Biochemist: The target is a DUF1292 domain-containing protein from Paenibacillaceae, or possibly one domain of it: MMRIERLNRLKETYGREIELIDGEGGTETFELLAEYRVGDAVYAALQTPDMRRNDEIAFFRVETRDDGSFELADIEDEDEWETAAEGYDELIFEESAGDRGSLE

The starting design is a 64-residue minibinder: SPPIRIRGESVKTLLEFAKMQRELVNRLRAALEEAGLSEEEIEEIVFEFYRAFRRAMVERRRAQ

Co-folded model of the target and the binder:
């Protein structure tokens, strides 16, 4: 059983929408669905409006740079990707069981 | 908010792959529903498809 913990560092830093920039200078705005820890790794689940319309979610590994800022990394390993995806499902399931609606 | 850097695949390519996956998954679900599988069975198969699809895309990129 995975131990899953919601984190709020990205939300507190960037808000509910995050602009991603890649190494080619391309940008796109994603909604932050969750940041969560699974074991020793931290993941983020992100979504564009088009992806939401189609029940799609993008998963990234969250890494912290030496200066304390965050970077997202593509998850190339399929087993790691599965861990991130299943971790997100477990997080949402646990939060649904707790009936945690919109708070403040 | 300031942008956050992403390392790895470009944002454009990630979005293009998401659209391709969506199209294929939609067809897979429809076929499985027609075959009479339960929603639980369908979700398990779709999850395995996402996993395999990701592996194929990474392997294709590394072979370039």
């Amino acid at each position: 059983m995975m131990r899953i913990e919601r984190l709020n560092r990205l939300k507190e830093t960037y808000g509910r929408e995050i602009e991603l920039i890649d190494g080619e200078g391309g940008t796109e705005t994603f909604e932050l669905l969750a940041e969560y820890r699974v074991g020793d790794a931290v993941y983020a689940a992100l979504q564009t409006p088009d992806m939401r319309r189609n029940d799609e979610i993008a998963f990234f590994r969250v890494e912290t740079r030496d200066d304390g800022s965050f970077e997202l990394a593509d998850i190339e390993d399929e087993d790691e990707w599965e861990t991130a995806a299943e971790g997100y499902d477990e997080l949402i399931f646990e939060e649904s069981a707790g009936d945690r609606g919109s708070l403040e | 908010s300031p942008p956050i850097r992403i390392r790895g695949e470009s944002v454009k390519t990630l979005l293009e792959f998401a659209k391709m996956q969506r199209e294929l998954v939609n067809r897979l679900r429809a076929a499985l529903e027609e075959a009479g599988l339960s929603e639980e069975e369908i979700e398990e198969i779709v999850f395995e498809f996402y996993r395999a699809f990701r592996r194929a895309m990474v392997e294709r990129r590394r072979a370039q």

Where does it sit?

Structural biologist: Its short strand pairs with two target strands, beside the target's hydrophobic Leu20, Phe60, Phe70 and Leu72. Its two helices cover a largely acidic surface nearby. All structures and binding outcomes here are computed, with nothing measured experimentally.

Biochemist: Is binding lost with alanine in place of the binder's Ile4?

Structural biologist: Yes, predicted binding declines sharply. Ile4 nestles among the target's Tyr14, Ile18, Leu20, Phe70 and Leu72, while its backbone pairs with target Glu19 and Ile21. The variant has no reliable placement, plausibly because a methyl group cannot fill that hydrophobic space.

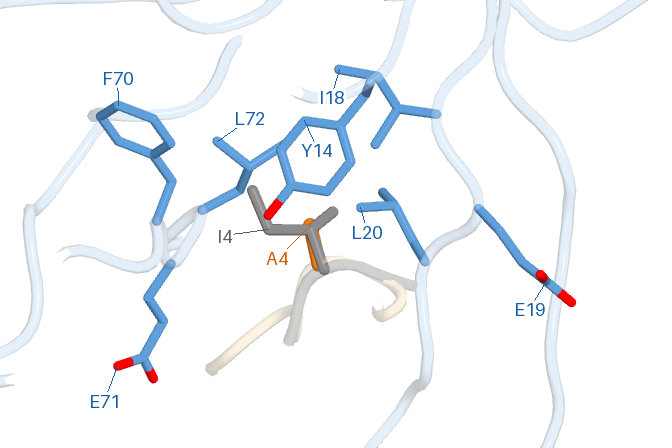
Alanine (orange) in place of Ile4 (gray), with target residues in blue, including Tyr14, Leu20 and Phe70. In every panel, a dashed line is a polar contact in that particular model; some don't hold up in repeat predictions, and the text doesn't count them.

Biochemist: Tell me whether alanine in place of Val11, with glutamate in place of Arg55, affects binding.

Structural biologist: It doesn't appear to in the prediction, so the starting design stays. The binder shifts, and position 11 trades the target's Asp22 and Glu28 for Phe60 and Asp74. Position 55 loses its salt bridge to target Glu78. The new contacts may offset the losses.

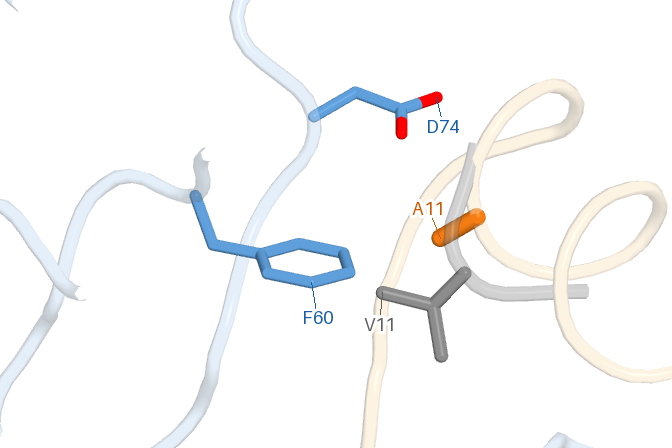
Alanine in place of Val11 near target Phe60 and Asp74, with the old binder overlaid on the new pose.

Biochemist: Does methionine in place of Ala18 reduce the binder's affinity?

Structural biologist: No, predicted affinity increases. Alanine only grazes target Glu56, whereas methionine reaches target Met51, so the longer, flexible side chain probably adds useful hydrophobic contact. This becomes the best design so far.

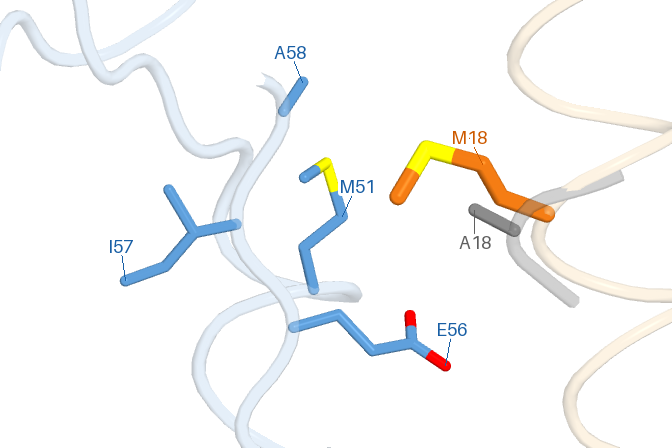
Methionine in place of Ala18, near target Met51 and Glu56.

Biochemist: Is binding lost with valine in place of Arg7 and lysine in place of Arg62?

Structural biologist: Yes, modelled binding falls steeply. Valine keeps the backbone pairing but gives up Arg7's salt bridges to target Glu63 and Glu71, and Lys62 fails to maintain the bridge to target Glu76. Either loss could matter, and both arginines stay.

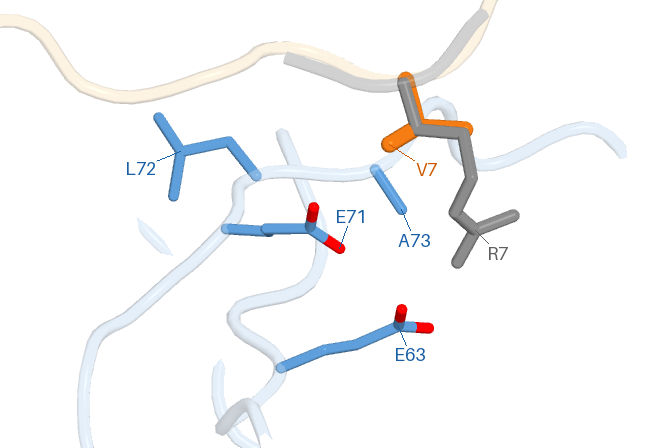
Valine in place of Arg7, near target Glu63, Glu71 and Ala73.

Biochemist: Tell me whether aspartate in place of Glu9, with alanine in place of Val11, affects binding.

Structural biologist: It seems to: predicted binding weakens greatly. Glu9 makes a backbone hydrogen bond with target Asp74, and Val11 touches target Asp22, Glu28 and Phe30. The variant cannot be placed with confidence. Alanine at 11 is tolerated in the earlier pair, which casts suspicion on aspartate, but the backgrounds differ.

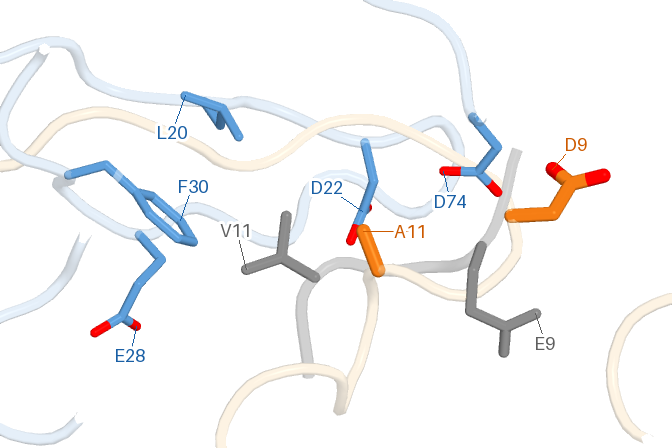
Aspartate in place of Glu9 and alanine in place of Val11, overlaid on the earlier pose near target Asp22, Glu28 and Asp74.

Biochemist: Does alanine in place of both Ile4 and Arg61 reduce affinity?

Structural biologist: Yes, computed affinity drops sharply, and no dependable bound arrangement emerges. Arg61's salt bridges to target Asp74 and Glu76 may contribute, but alanine at 4 is already very damaging alone.

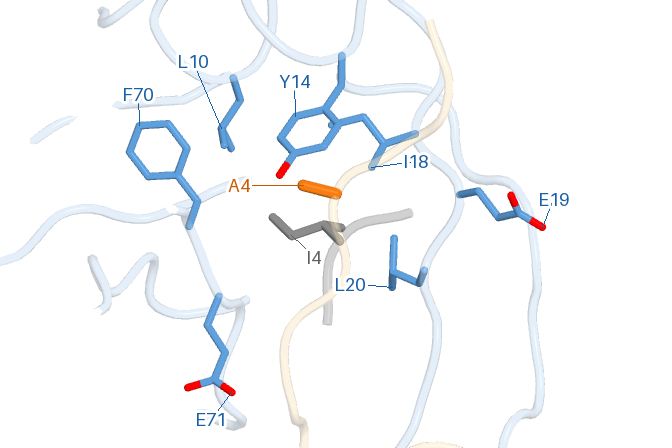
Alanine in place of Ile4, overlaid on the earlier pose near target Tyr14, Ile18 and Phe70.

Biochemist: Is binding lost with valine in place of Ile4 and proline in place of Leu15?

Structural biologist: Yes, predicted binding declines severely, leaving the binder's position uncertain. Valine offers less bulk to the target's hydrophobic cluster. Proline may distort the helix where Leu15 rests against target Glu28 and Phe30. Their effects can't be separated.

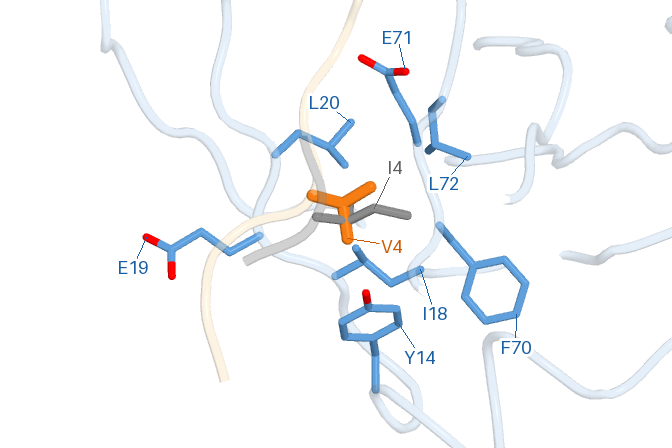
Valine in place of Ile4, near target Tyr14, Leu20 and Leu72.

Biochemist: Tell me whether leucine in place of Ile6, with isoleucine in place of Arg55, affects binding.

Structural biologist: It seems to: modelled binding improves. Leu6 still lies against target Phe60 and Leu72, exchanging Asp22 for Ala73. Ile55 touches target Glu78 without a salt bridge, and the binder's Arg54 now forms one there, while its Arg51 loses its bridges to target Glu78 and Asp79. Leucine may fit better, but either replacement could be responsible. Both carry forward.

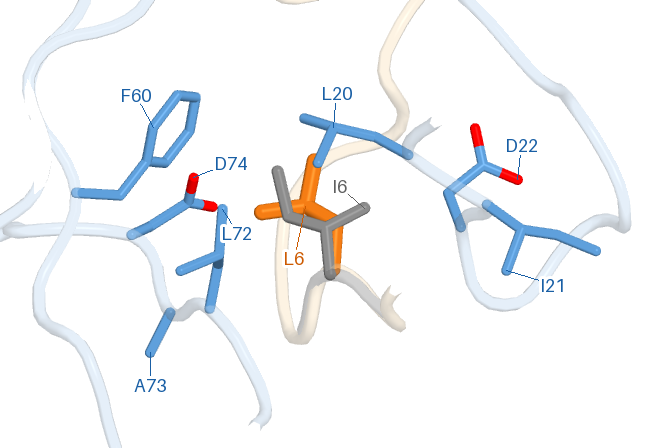
Leucine in place of Ile6, near target Phe60, Leu72 and Ala73.

Biochemist: Does tryptophan in place of Leu6 reduce affinity?

Structural biologist: Yes, predicted affinity decreases greatly. The ring adds contacts with target Leu20, Asp22 and Asp74, but the binder's Arg7 and Glu9 lose their backbone hydrogen bonds to Asp74. Its bulk probably disturbs the strand pairing, and leucine stays.

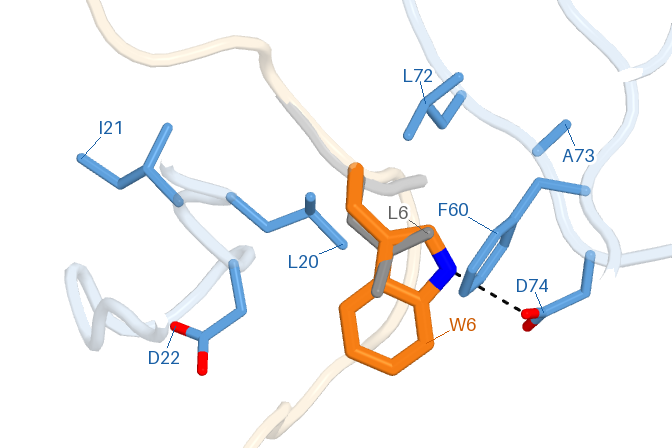
Tryptophan in place of Leu6, near target Leu20, Phe60 and Asp74.

Biochemist: Is binding lost with lysine in place of both Pro3 and Arg54?

Structural biologist: Yes, computed binding is far weaker. Lys3 retains proline's contacts with target Glu19 and Ile21 and adds Thr27. Lys54 stays against target Trp81 but bridges to Asp74 instead of Glu78. The contacts don't explain so large a decline, though losing proline's rigidity might contribute.

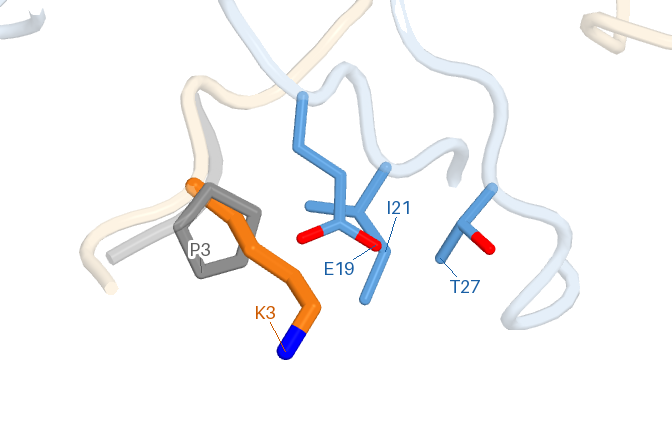
Lysine in place of Pro3, near target Glu19, Ile21 and Thr27.

Biochemist: Tell me whether isoleucine in place of Glu9, with histidine in place of Phe47, affects binding.

Structural biologist: It seems to: predicted binding improves. Ile9 leans on target Asp74, where glutamate makes a backbone hydrogen bond. Phe47 only brushes target Glu82, and histidine has no lasting partner. Removing a negative charge beside an aspartate may help, although neither replacement is isolated. Both join the best design so far.

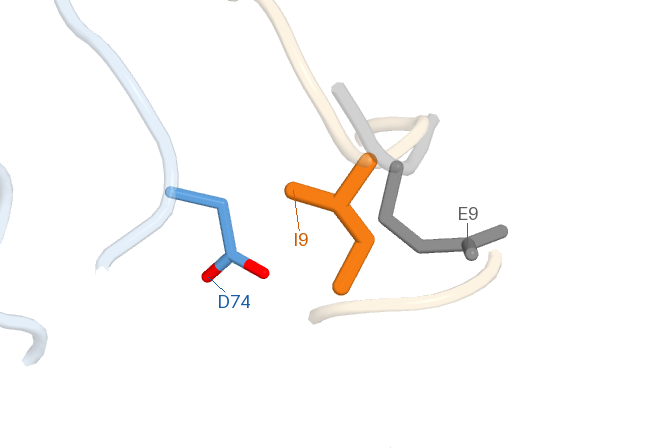
Isoleucine in place of Glu9, beside target Asp74.

Biochemist: Does tyrosine in place of Val11 reduce affinity?

Structural biologist: Yes, affinity is expected to decrease. Tyrosine keeps the contacts with target Asp22 and Glu28 and extends to Gly26 and Thr27. However, other contacts disappear, including that of binder Leu14 with target Phe30, so accommodating the ring may cost more than it gains.

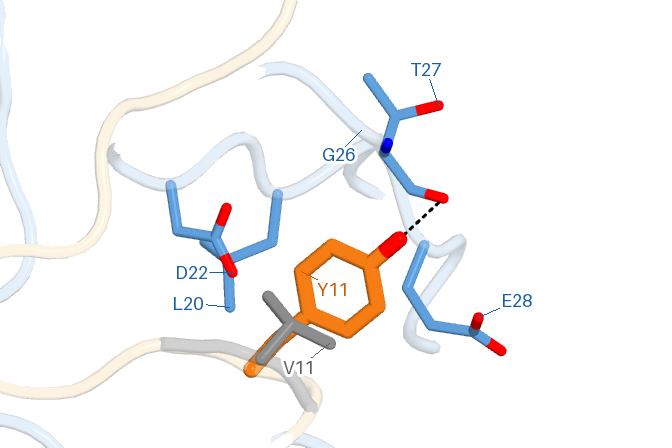
Tyrosine in place of Val11, near target Asp22, Thr27 and Glu28.

Biochemist: Is binding lost with serine in place of Ile4 and tryptophan in place of Arg5?

Structural biologist: Yes, predicted binding declines drastically, with no trustworthy placement. Small, polar serine is a poor match for Ile4's hydrophobic surroundings, and tryptophan cannot reproduce Arg5's salt bridge to target Glu71. Both may hurt.

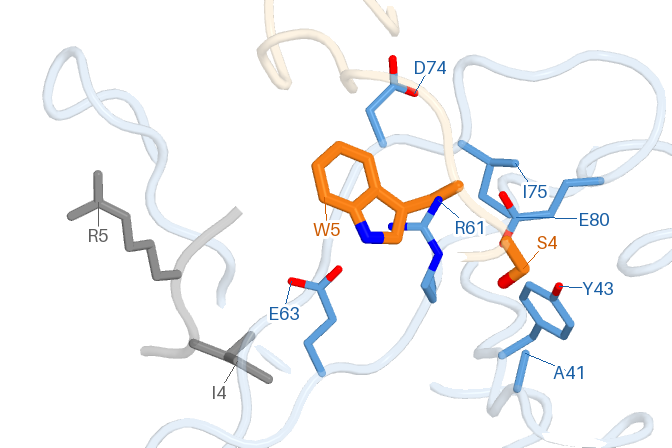
Serine in place of Ile4 and tryptophan in place of Arg5, overlaid on the earlier pose, with target Tyr43, Arg61 and Glu63 among the residues drawn.

Biochemist: Tell me whether phenylalanine in place of Leu14, with arginine in place of His47, affects binding.

Structural biologist: It seems to: modelled binding weakens. Position 14 keeps target Phe60 but swaps Phe30 for Ala58, and binder Met18 loses target Met51. Neither residue at 47 holds a stable contact, so the larger ring at 14 may be unsettling the first helix.

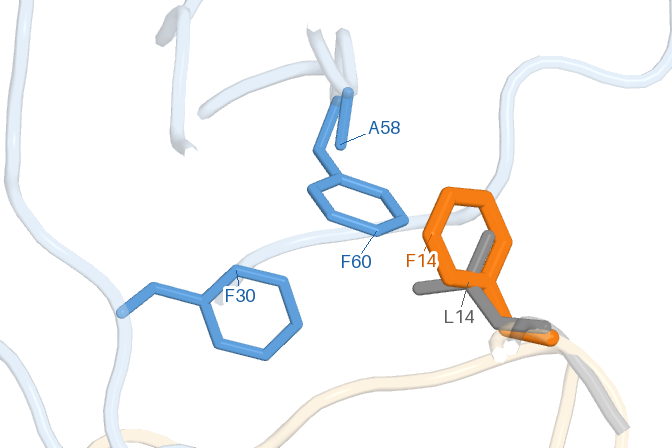
Phenylalanine in place of Leu14, near target Phe30, Ala58 and Phe60.

Biochemist: Does glutamate in place of Phe17, with lysine in place of Tyr50, reduce affinity?

Structural biologist: No, predicted affinity increases, and both are kept. Neither position consistently touches the target before or after, so the effect is presumably indirect. Target Glu82 gains a hydrogen bond from binder His47 and a salt bridge from Arg54, losing the one from Arg51. The contacts don't show why.

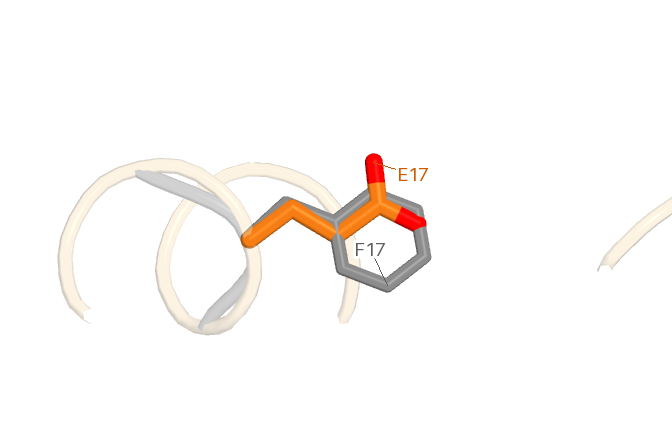
Glutamate in place of Phe17, with no target residue near enough to draw.

Biochemist: Is binding lost with arginine in place of His47 alone?

Structural biologist: No, predicted binding is preserved, though without a gain, so histidine stays. Its hydrogen bond to target Glu82 disappears, and binder Arg51 takes over from Arg54 in bridging that glutamate. This tolerance suggests that phenylalanine at 14 drives the earlier pair's decline, although the background has changed.

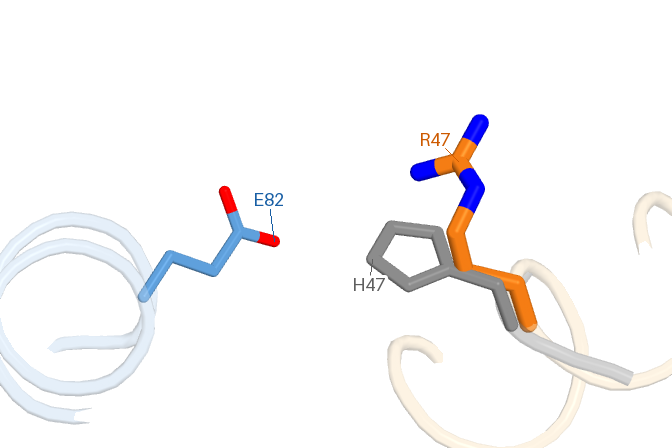
Arginine in place of His47, near target Glu82.

Biochemist: Which design ranks best overall?

Structural biologist: The one carrying Leu6, Ile9, Glu17, Met18, His47, Lys50 and Ile55. It has a confidently modelled interface and is predicted to bind far better than the start: SPPIRLRGISVKTLLEEMKMQRELVNRLRAALEEAGLSEEEIEEIVHEFKRAFRIAMVERRRAQ

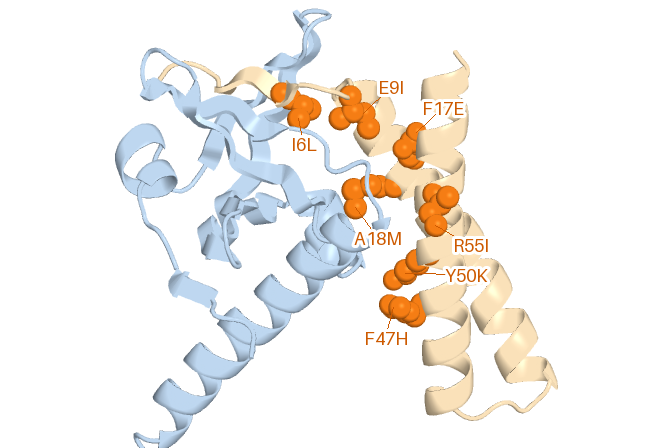
The whole final complex, with the target pale blue, the binder pale orange and side chains that differ from the start as orange spheres.

Biochemist: What does this target want from a binder?

Structural biologist: The predictions favor a paired strand with isoleucine at binder position 4 filling the hydrophobic cluster, a medium-sized aliphatic residue at 6, and arginine at 7 facing target Glu63 and Glu71. Along the first helix, they favor a small residue at 11, leucine at 14 and methionine at 18 reaching target Met51. Binder arginines at 22, 54, 61 and 62 complement the acidic surface, while 47 and 55 seem more forgiving. Leu6 with Ile55, Ile9 with His47, and Glu17 with Lys50 are supported only as pairs.

They argue against shrinking position 4 or putting large aromatic rings at 6, 11 and probably 14. Paired replacements also suggest caution with aspartate at 9, proline at 15, and giving up Pro3 or the arginines at 7, 54 and 62. Extra contacts at one position seem a poor trade when they disturb backbone pairing or packing elsewhere.